# A minibinder against a winged helix-turn-helix domain

The target is a winged helix-turn-helix domain-containing protein from Rhodocyclales, possibly a single domain of it: MSAQVTFEARQAPADSAYPRCSSVKGRVLAALLRGESITHLDCWRRFSSSRLSHHIYMLRAVGWPIDCTEEPVPTSDGRTAIIGRYSLPQSAIGEAGEGGQRYAGLLL

The starting binder has 92 residues: PSMEEVQRELAEEFRKFIGLPREEMERRIEETIERVARENGLDLSFLHPEFKSDDRLRISVEVDNYSMLFRMTGKDVVPLSLLPIPPGDLDN

This is the structural model for those sequences.
């Protein structure tokens, strides 16, 4: 019995964890796998999507360990808004391996 | 009512839950969103309170073709955005 091997193994994400690459959710994941971070404004401007929270929720549900950091930004009326910035930790990007890099468009 | 009025109503209701234990706060938030959507004839398609700590969270709501975001702390509830959901955003 070799239970210790399976306990310590880290596994690349399953194919089912990858949305269609043409979908908004897929384009969000591809950006995260490239090491980019995304705010709701980024998502609206780059992907014409107001549903970043929904996309993040679904990506987390299939196992992507997406972090959210809150950051202050000035608003035009002189106030400060606290927005969320989403990213994948470098360890998760590395664990996705060549499959993740190919999905992100960094490898053929 | 306009989606701006719905968002204001939700923020007012959420403010009543400041200080509640996390599990009760979450339940009240979800129940309130469901009730307000039903009372206004809105199709609720997504709701998620994302907790950063026991008393700090981001609340996401999608009703009809609109997306709403709120930030809630131990002191206040702030509506962060109200944006339409374009048809292309429905791709999976």
């Amino acid at each position: 019995m070799s239970a210790q091997v399976t306990f310590e193994a880290r596994q690349a994400p399953a194919d089912s964890a990858y949305p269609r690459c043409s979908s908004v959710k897929g384009r969000v994941l591809a950006a995260l796998l490239r090491g980019e971070s995304i705010t709701h404004l980024d998502c609206w401007r780059r992907f014409s999507s107001s549903r970043l929270s929904h996309h993040i929720y679904m990506l987390r549900a299939v196992g992507w360990p997406i972090d959210c950091t809150e950051e202050p930004v000035p608003t035009s009326d002189g106030r400060t808004a606290i927005i969320g910035r989403y990213s994948l930790p470098q360890s998760a990007i590395g664990e996705a391996g060549e499959g993740g890099q190919r999905y992100a468009g960094l490898l053929l | 009512p306009s989606m701006e009025e719905v968002q204001r109503e939700l923020a007012e209701e959420f403010r009543k839950f400041i200080g509640l234990p996390r599990e009760e706060m979450e339940r009240r938030i979800e129940e309130t969103i469901e009730r307000v959507a039903r009372e206004n004839g809105l199709d609720l398609s997504f709701l998620h309170p994302e907790f950063k700590s026991d008393d700090r969270l981001r609340i996401s709501v999608e009703v009809d073709n609109y997306s709403m975001l709120f930030r809630m702390t131990g002191k206040d509830v702030v509506p962060l955005s109200l944006l339409p959901i374009p048809p292309g955003d429905l791709d999976n």

The site on the target spans helices bearing Trp44, His54, Tyr57 and Arg60, a loop from Ser48 to Arg51, and strands bearing Glu70, Ile82 and Ile83. The binder meets it with four strands and a C-terminal tail.

The structures and binding outcomes here are all predictions, with no affinity measurement behind them. Each mutant carries several edits to the binder and is compared with the reference, the best design so far.

## The tail and the neighboring strands

The first mutant changes aspartate 89 to proline and asparagine 92 to valine. Binder Asp89 hydrogen-bonds to target Ser49, His55 and the Ser50 backbone, while its own backbone bonds to target Arg51; the binder's Asn92 backbone bonds to target Ser23. Predicted binding is sharply reduced, and no reliable complex emerges. Proline lacks both a carboxylate and a backbone NH, so it probably dismantles this network, though the valine may contribute.

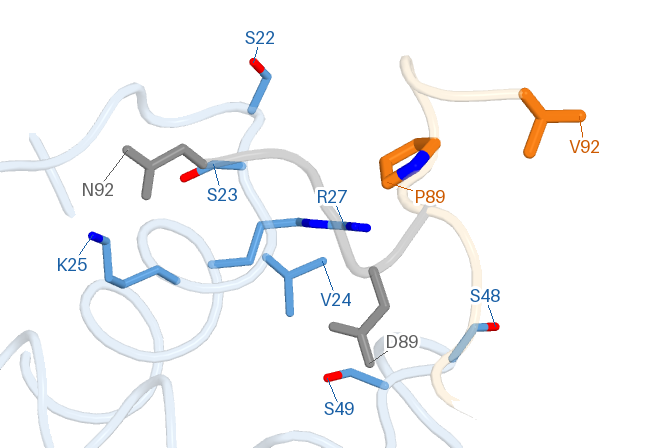
Aspartate 89 to proline and asparagine 92 to valine near target Ser23 and Ser49, with old side chains gray, new ones orange and target residues blue. In every panel, a dashed line is a polar contact in that particular model; some don't hold up in repeat predictions, and the text doesn't count them.

Next come arginine 58 to threonine, leucine 80 to lysine and leucine 90 to alanine. The arginine pairs with target Glu70 and rests against Ile83; the leucines graze target Ile82 and Arg51, respectively. Predicted binding is essentially unchanged, and the starting design remains the reference. Binder Thr58 makes no lasting contact, but new bonds may compensate, from binder Lys80 to the target's Ile82 backbone and from binder Asp91 to target Lys25.

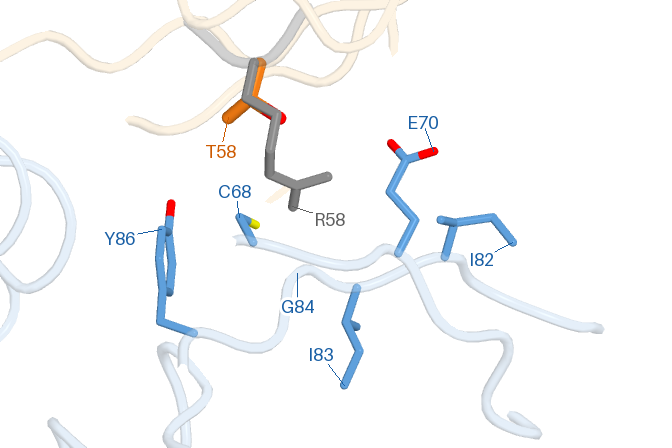
Arginine 58 to threonine, beside target Glu70, Ile82 and Ile83.

Another mutant combines phenylalanine 46 to isoleucine, histidine 48 to leucine and glutamate 62 to lysine. Both rings lie against target Tyr57, the phenylalanine also meets His54, and the glutamate bonds to target Arg51 and His54. These edits are predicted to diminish binding greatly. The binder has no dependable placement, plausibly because ring packing is lost and a positive charge now faces the target's arginine.

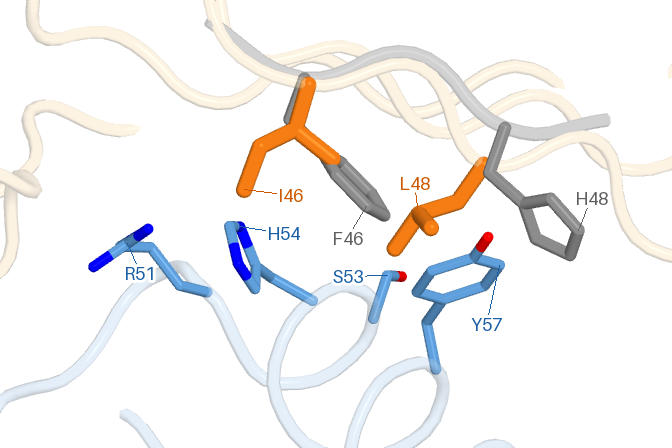
Phenylalanine 46 to isoleucine and histidine 48 to leucine, near target His54 and Tyr57.

Glutamate 50 to lysine is tried with arginine 56 to tyrosine and leucine 83 to tyrosine. On the target, the glutamate bonds to Arg60 and Tyr86, the arginine pairs with Glu70, and the leucine sits against Trp44 and Ser50. Predicted binding falls steeply, leaving no trustworthy structure. Broken salt bridges or crowding near the tryptophan could be responsible.

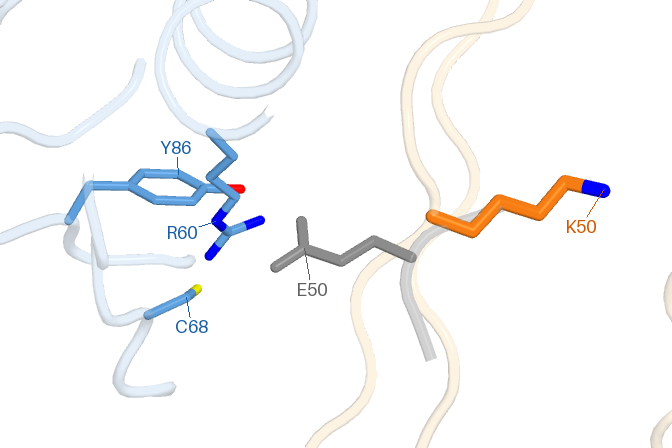
Glutamate 50 to lysine, with target Arg60, Cys68 and Tyr86.

## Around target Glu70, Arg60 and the serine-rich loop

The next edits are arginine 71 to tyrosine and proline 86 to valine. The arginine forms a salt bridge with target Glu70 and leans on Ile82, while the proline touches target Trp44. Predicted binding is improved, and this mutant becomes the reference. Binder Tyr71 hydrogen-bonds to target Glu70 and retains the Ile82 contact, whereas binder Val86 only brushes target Ser48. Tyrosine may suit this partly polar, partly hydrophobic patch, but contacts also shift elsewhere, and neither edit can take sole credit.

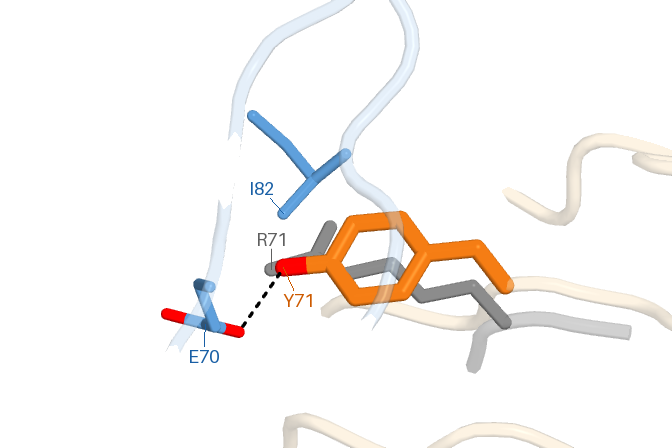
Arginine 71 to tyrosine, beside target Glu70 and Ile82.

Glutamate 50 to arginine is paired with leucine 69 to valine. The glutamate engages target Arg60 and Tyr86, and the leucine covers target His40. A large loss of binding is predicted. Binder Arg50 now lies against target Arg60, suggesting repulsion in place of attraction, and the shorter valine leaves the histidine and scarcely reaches target Ser53.

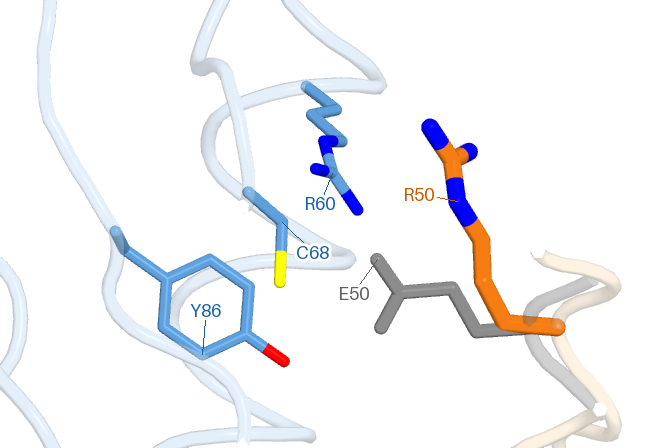
Glutamate 50 to arginine, near target Arg60 and Tyr86.

Glutamate 50 to isoleucine and aspartate 89 to glutamate alter, respectively, the partner of target Arg60 and that of target Ser49 and His55. Predicted binding is far weaker, with no credible bound arrangement. Isoleucine cannot form the salt bridge, and glutamate, although still acidic, may be too long for the aspartate's hydrogen bonds.

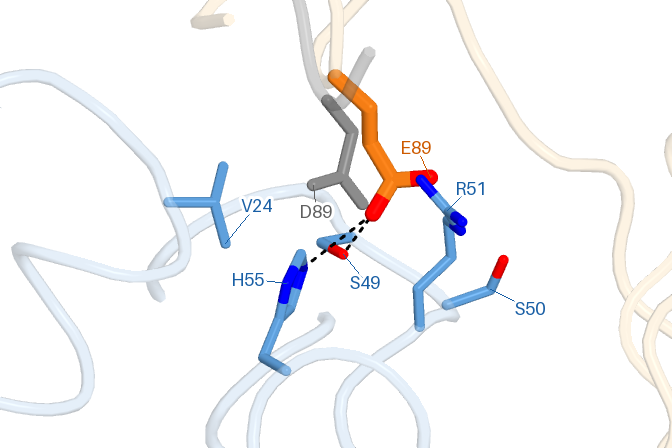
Aspartate 89 to glutamate, among target Ser49, Arg51 and His55.

The following mutant takes leucine 83 to isoleucine, proline 84 to histidine and asparagine 92 to leucine. The original leucine and proline both contact target Trp44 and Ser50; the asparagine now only skims target Pro19, Ser23 and Lys25. The combination is predicted to diminish binding severely. No clear complex forms, perhaps because altered branching and the loss of proline's rigidity spoil the fit around the tryptophan.

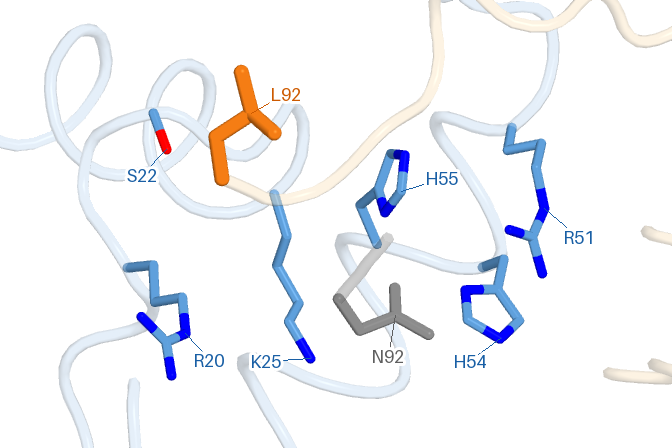
Asparagine 92 to leucine, with target Arg20, Ser22 and Lys25.

Histidine 48 to methionine accompanies aspartate 89 to histidine. Binder His48 rests on target Tyr57, and binder Asp89 bonds to target Ser49, Arg51 and His55. Predicted binding is greatly reduced. The methionine still reaches target Tyr57 and adds Ser53, but the new histidine lies against target Val24 and Ser48 without the aspartate's hydrogen bonds. Their loss seems the likelier cause.

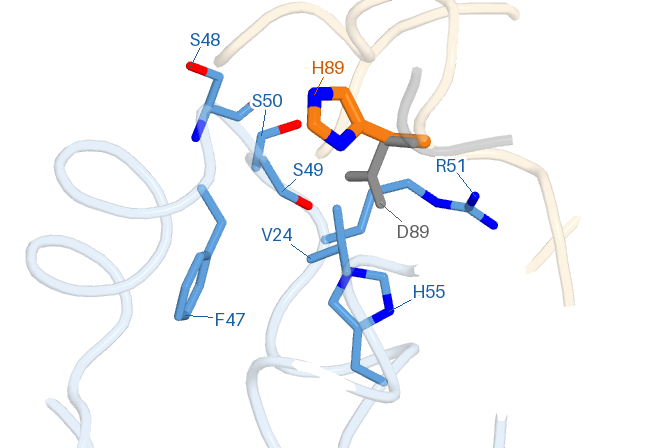
Aspartate 89 to histidine, near target Val24, Ser48, Ser49 and His55.

## The target's isoleucines and arginines

Arginine 8 to glutamate, arginine 58 to phenylalanine and aspartate 76 to glycine come together. Of these binder residues, only Arg58 steadily touches the target, at Gly84. The edits are predicted to boost binding, and all three pass into the new reference. Binder Phe58 spreads across target Glu70, Ile82, Ile83 and Gly84. A flat, nonpolar ring plausibly covers this surface better than an arginine that has already lost its salt bridge, although the other edits may contribute.

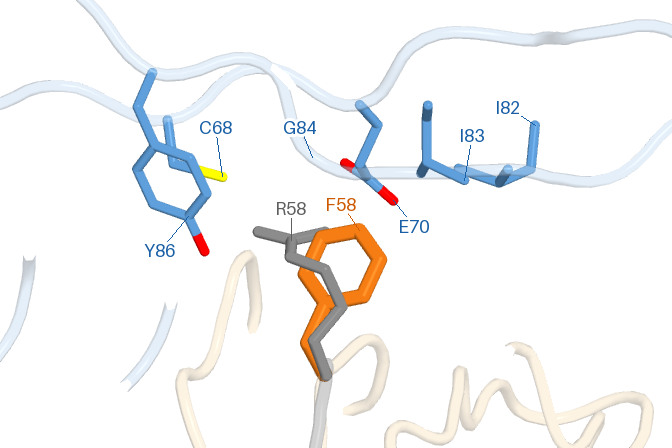
Arginine 58 to phenylalanine, with target Glu70, Ile82, Ile83 and Gly84.

Glutamate 62 to leucine is combined with leucine 69 to arginine. The glutamate pairs with target Arg51 and touches His54; the original leucine meets target His40. Predicted binding drops heavily, and the binder's position becomes uncertain. Removing an acid while adding a base probably suits this arginine-bearing surface poorly.

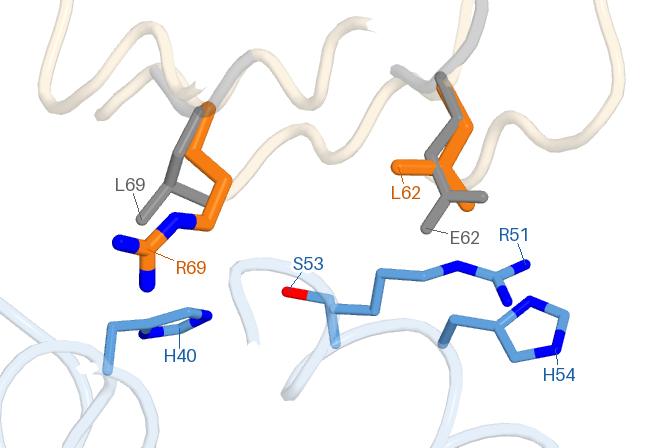
Glutamate 62 to leucine and leucine 69 to arginine, near target His40, Arg51 and His54.

Glutamate 50 to lysine returns, now with leucine 80 to lysine. The glutamate contacts target Arg60, Cys68 and Tyr86, while the leucine lightly touches target Ala81 through Ile83. The result is much poorer predicted binding. Binder Lys50 brings its positive charge close to target Arg60, and binder Lys80 again bonds to the target's Ile82 backbone. Since an earlier mutant tolerates Lys80, the charge reversal is the probable cause.

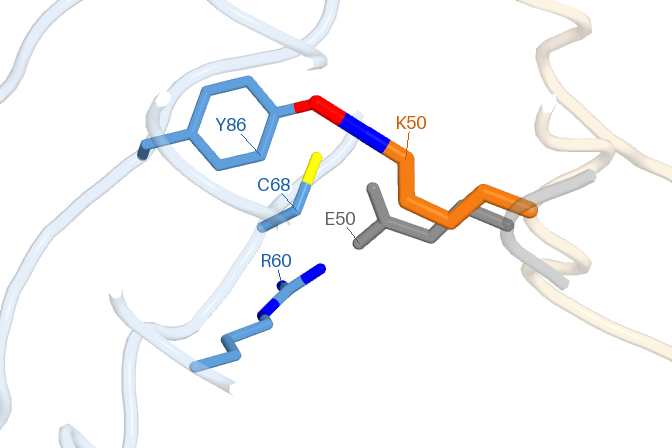
Glutamate 50 to lysine, beside target Arg60, Cys68 and Tyr86.

In the tail, leucine 90 to methionine and asparagine 92 to aspartate replace residues with only glancing contacts, the former to target Arg51 and the latter to target Ser23 and Lys25. Predicted binding holds about level, so the reference stays. The methionine remains marginal, while the aspartate gains a salt bridge with target Arg20. An ion pair at a chain end may be too exposed or mobile to add much.

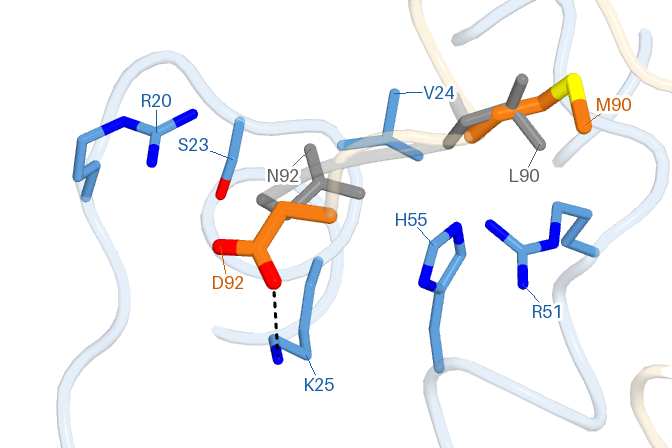
Leucine 90 to methionine and asparagine 92 to aspartate, near target Arg20 and Arg51.

## The target's Cys68 strand and His54 helix

The next mutant carries alanine 11 to leucine, glutamate 34 to arginine and lysine 52 to methionine. The first two sit in binder helices without steady target contact; the lysine touches target Cys68 and Glu70 and hydrogen-bonds to the Cys68 backbone. Binding is predicted to stay much the same, and the edits are not kept. Methionine preserves the packing without the hydrogen bond, suggesting that this bond is dispensable.

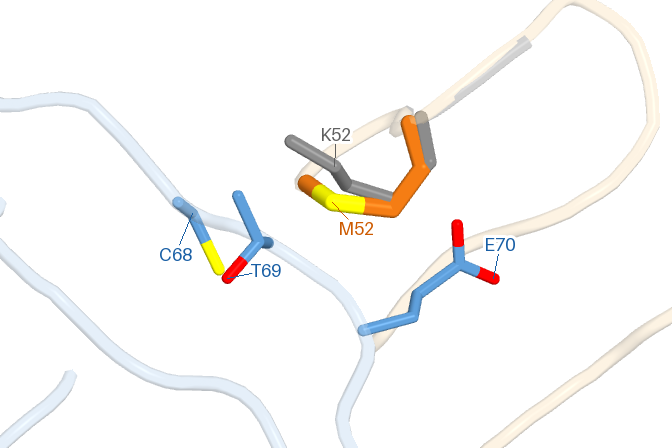
Lysine 52 to methionine, along target Cys68, Thr69 and Glu70.

Phenylalanine 58 to arginine, tyrosine 71 to arginine and valine 86 to proline restore starting residues. Both rings contact target Glu70 and Ile82, and the valine grazes target Ser48. Predicted binding is reduced. Both arginines form salt bridges with target Glu70, and the proline regains target Trp44. Broad aromatic packing may be worth more here than ion pairs, which carry a cost for shedding water.

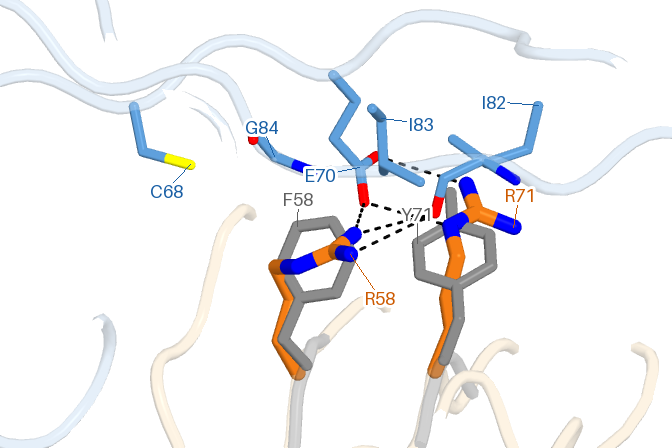
Phenylalanine 58 to arginine and tyrosine 71 to arginine, around target Glu70 and Ile82.

Phenylalanine 46 to leucine comes with glutamate 62 to serine. The ring spans target Ser53, His54 and Tyr57, and the acid pairs with target Arg51. Together the edits are predicted to diminish binding substantially. The leucine keeps only target His54, the serine offers a hydrogen bond in place of the salt bridge, and binder Asp89 loses its bonds to target Arg51 and His55. Smaller side chains here appear to loosen the tail as well.

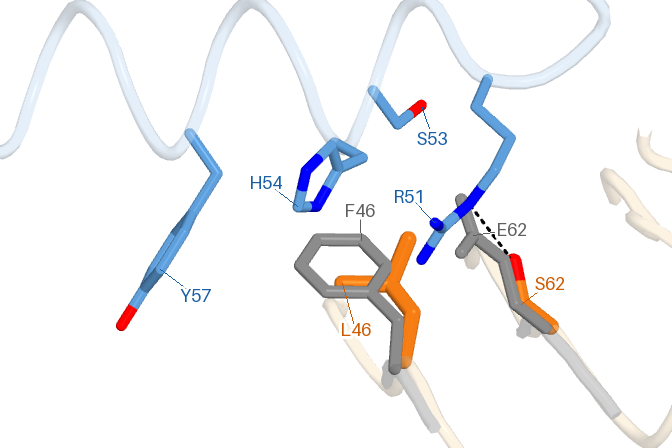
Phenylalanine 46 to leucine and glutamate 62 to serine, with target Arg51, His54 and Tyr57.

Lysine 52 to glutamate and arginine 56 to lysine both concern target Glu70, which the original lysine touches and the arginine holds in a salt bridge. Predicted binding is far lower, and no convincing complex results. Because methionine is tolerated at binder position 52, repulsion between glutamates is a reasonable explanation, though lysine may also substitute poorly for arginine.

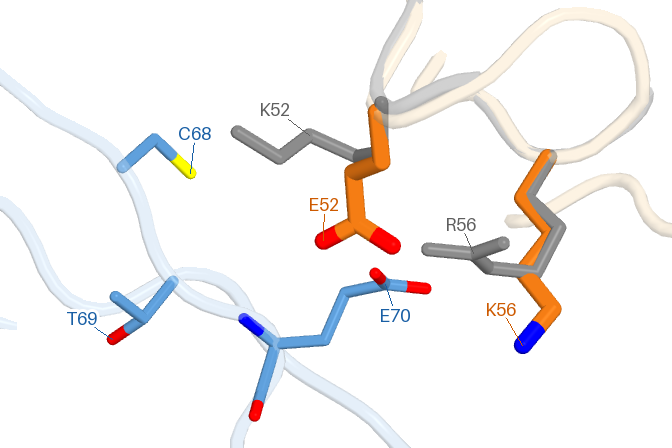
Lysine 52 to glutamate and arginine 56 to lysine, near target Cys68 and Glu70.

Lysine 52 to methionine reappears with tyrosine 71 to arginine and methionine 72 to leucine. The lysine contacts target Cys68 and Glu70, the tyrosine meets target Glu70 and Ile82, and binder Met72 has no steady target partner. Predicted binding is about unchanged, and the reference stands. Binder Met52 keeps the packing, while binder Arg71 pairs with target Glu70 and still touches Ile82. This tolerance suggests that the loss on restoring three starting residues owes more to position 58 or 86.

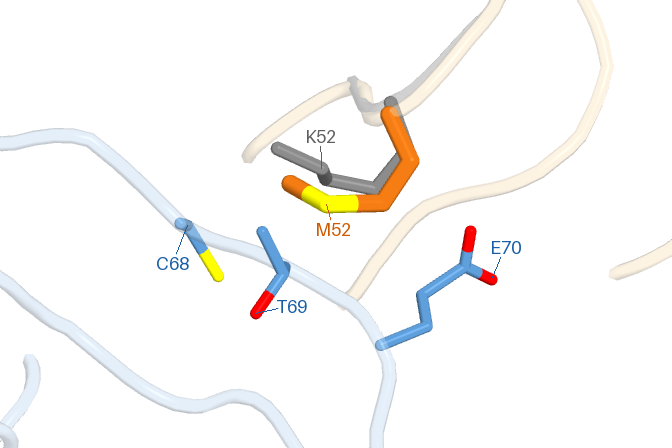
Lysine 52 to methionine, beside target Cys68, Thr69 and Glu70.

## The interface as a whole

The best design overall is predicted to bind better than the start, with a confidently modelled interface. It carries arginine 8 to glutamate, arginine 58 to phenylalanine, arginine 71 to tyrosine, aspartate 76 to glycine and proline 86 to valine.

Its sequence is: PSMEEVQEELAEEFRKFIGLPREEMERRIEETIERVARENGLDLSFLHPEFKSDDRLFISVEVDNYSMLFYMTGKGVVPLSLLPIVPGDLDN

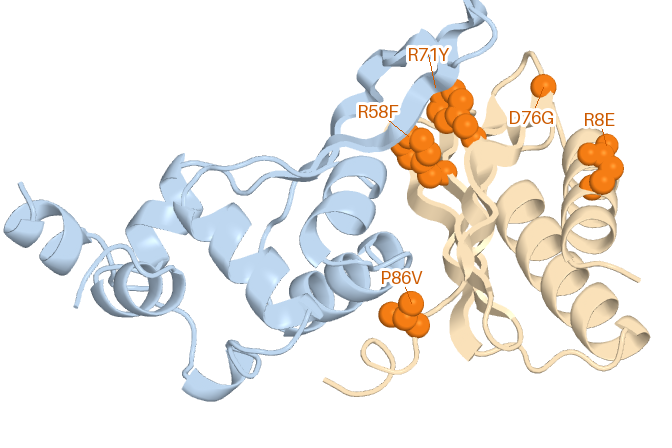
The final complex, with the target pale blue, the binder pale orange and side chains that differ from the start as orange spheres.

Because the edits come in groups, preferences at single positions remain inferences. The predictions favor well-placed acids on the binder: Glu50 facing target Arg60 and Tyr86, Glu62 facing target Arg51, and the short Asp89 reaching target Ser49 and His55. They also favor aromatic rings, with binder Phe46 on the target's His54 helix and binder Phe58 over its adjacent isoleucines. Nonpolar contacts complete the fit, with binder Leu69 at target His40 and binder Leu83 and Pro84 at target Trp44.

Binder position 71 accepts tyrosine or arginine, position 52 accepts lysine or methionine, and an added salt bridge at the tail's tip brings no evident predicted gain. The predictions argue against placing positive charge opposite the target's arginines, setting an acid beside its Glu70, shrinking the binder's phenylalanines, or replacing its Asp89, even with another acid.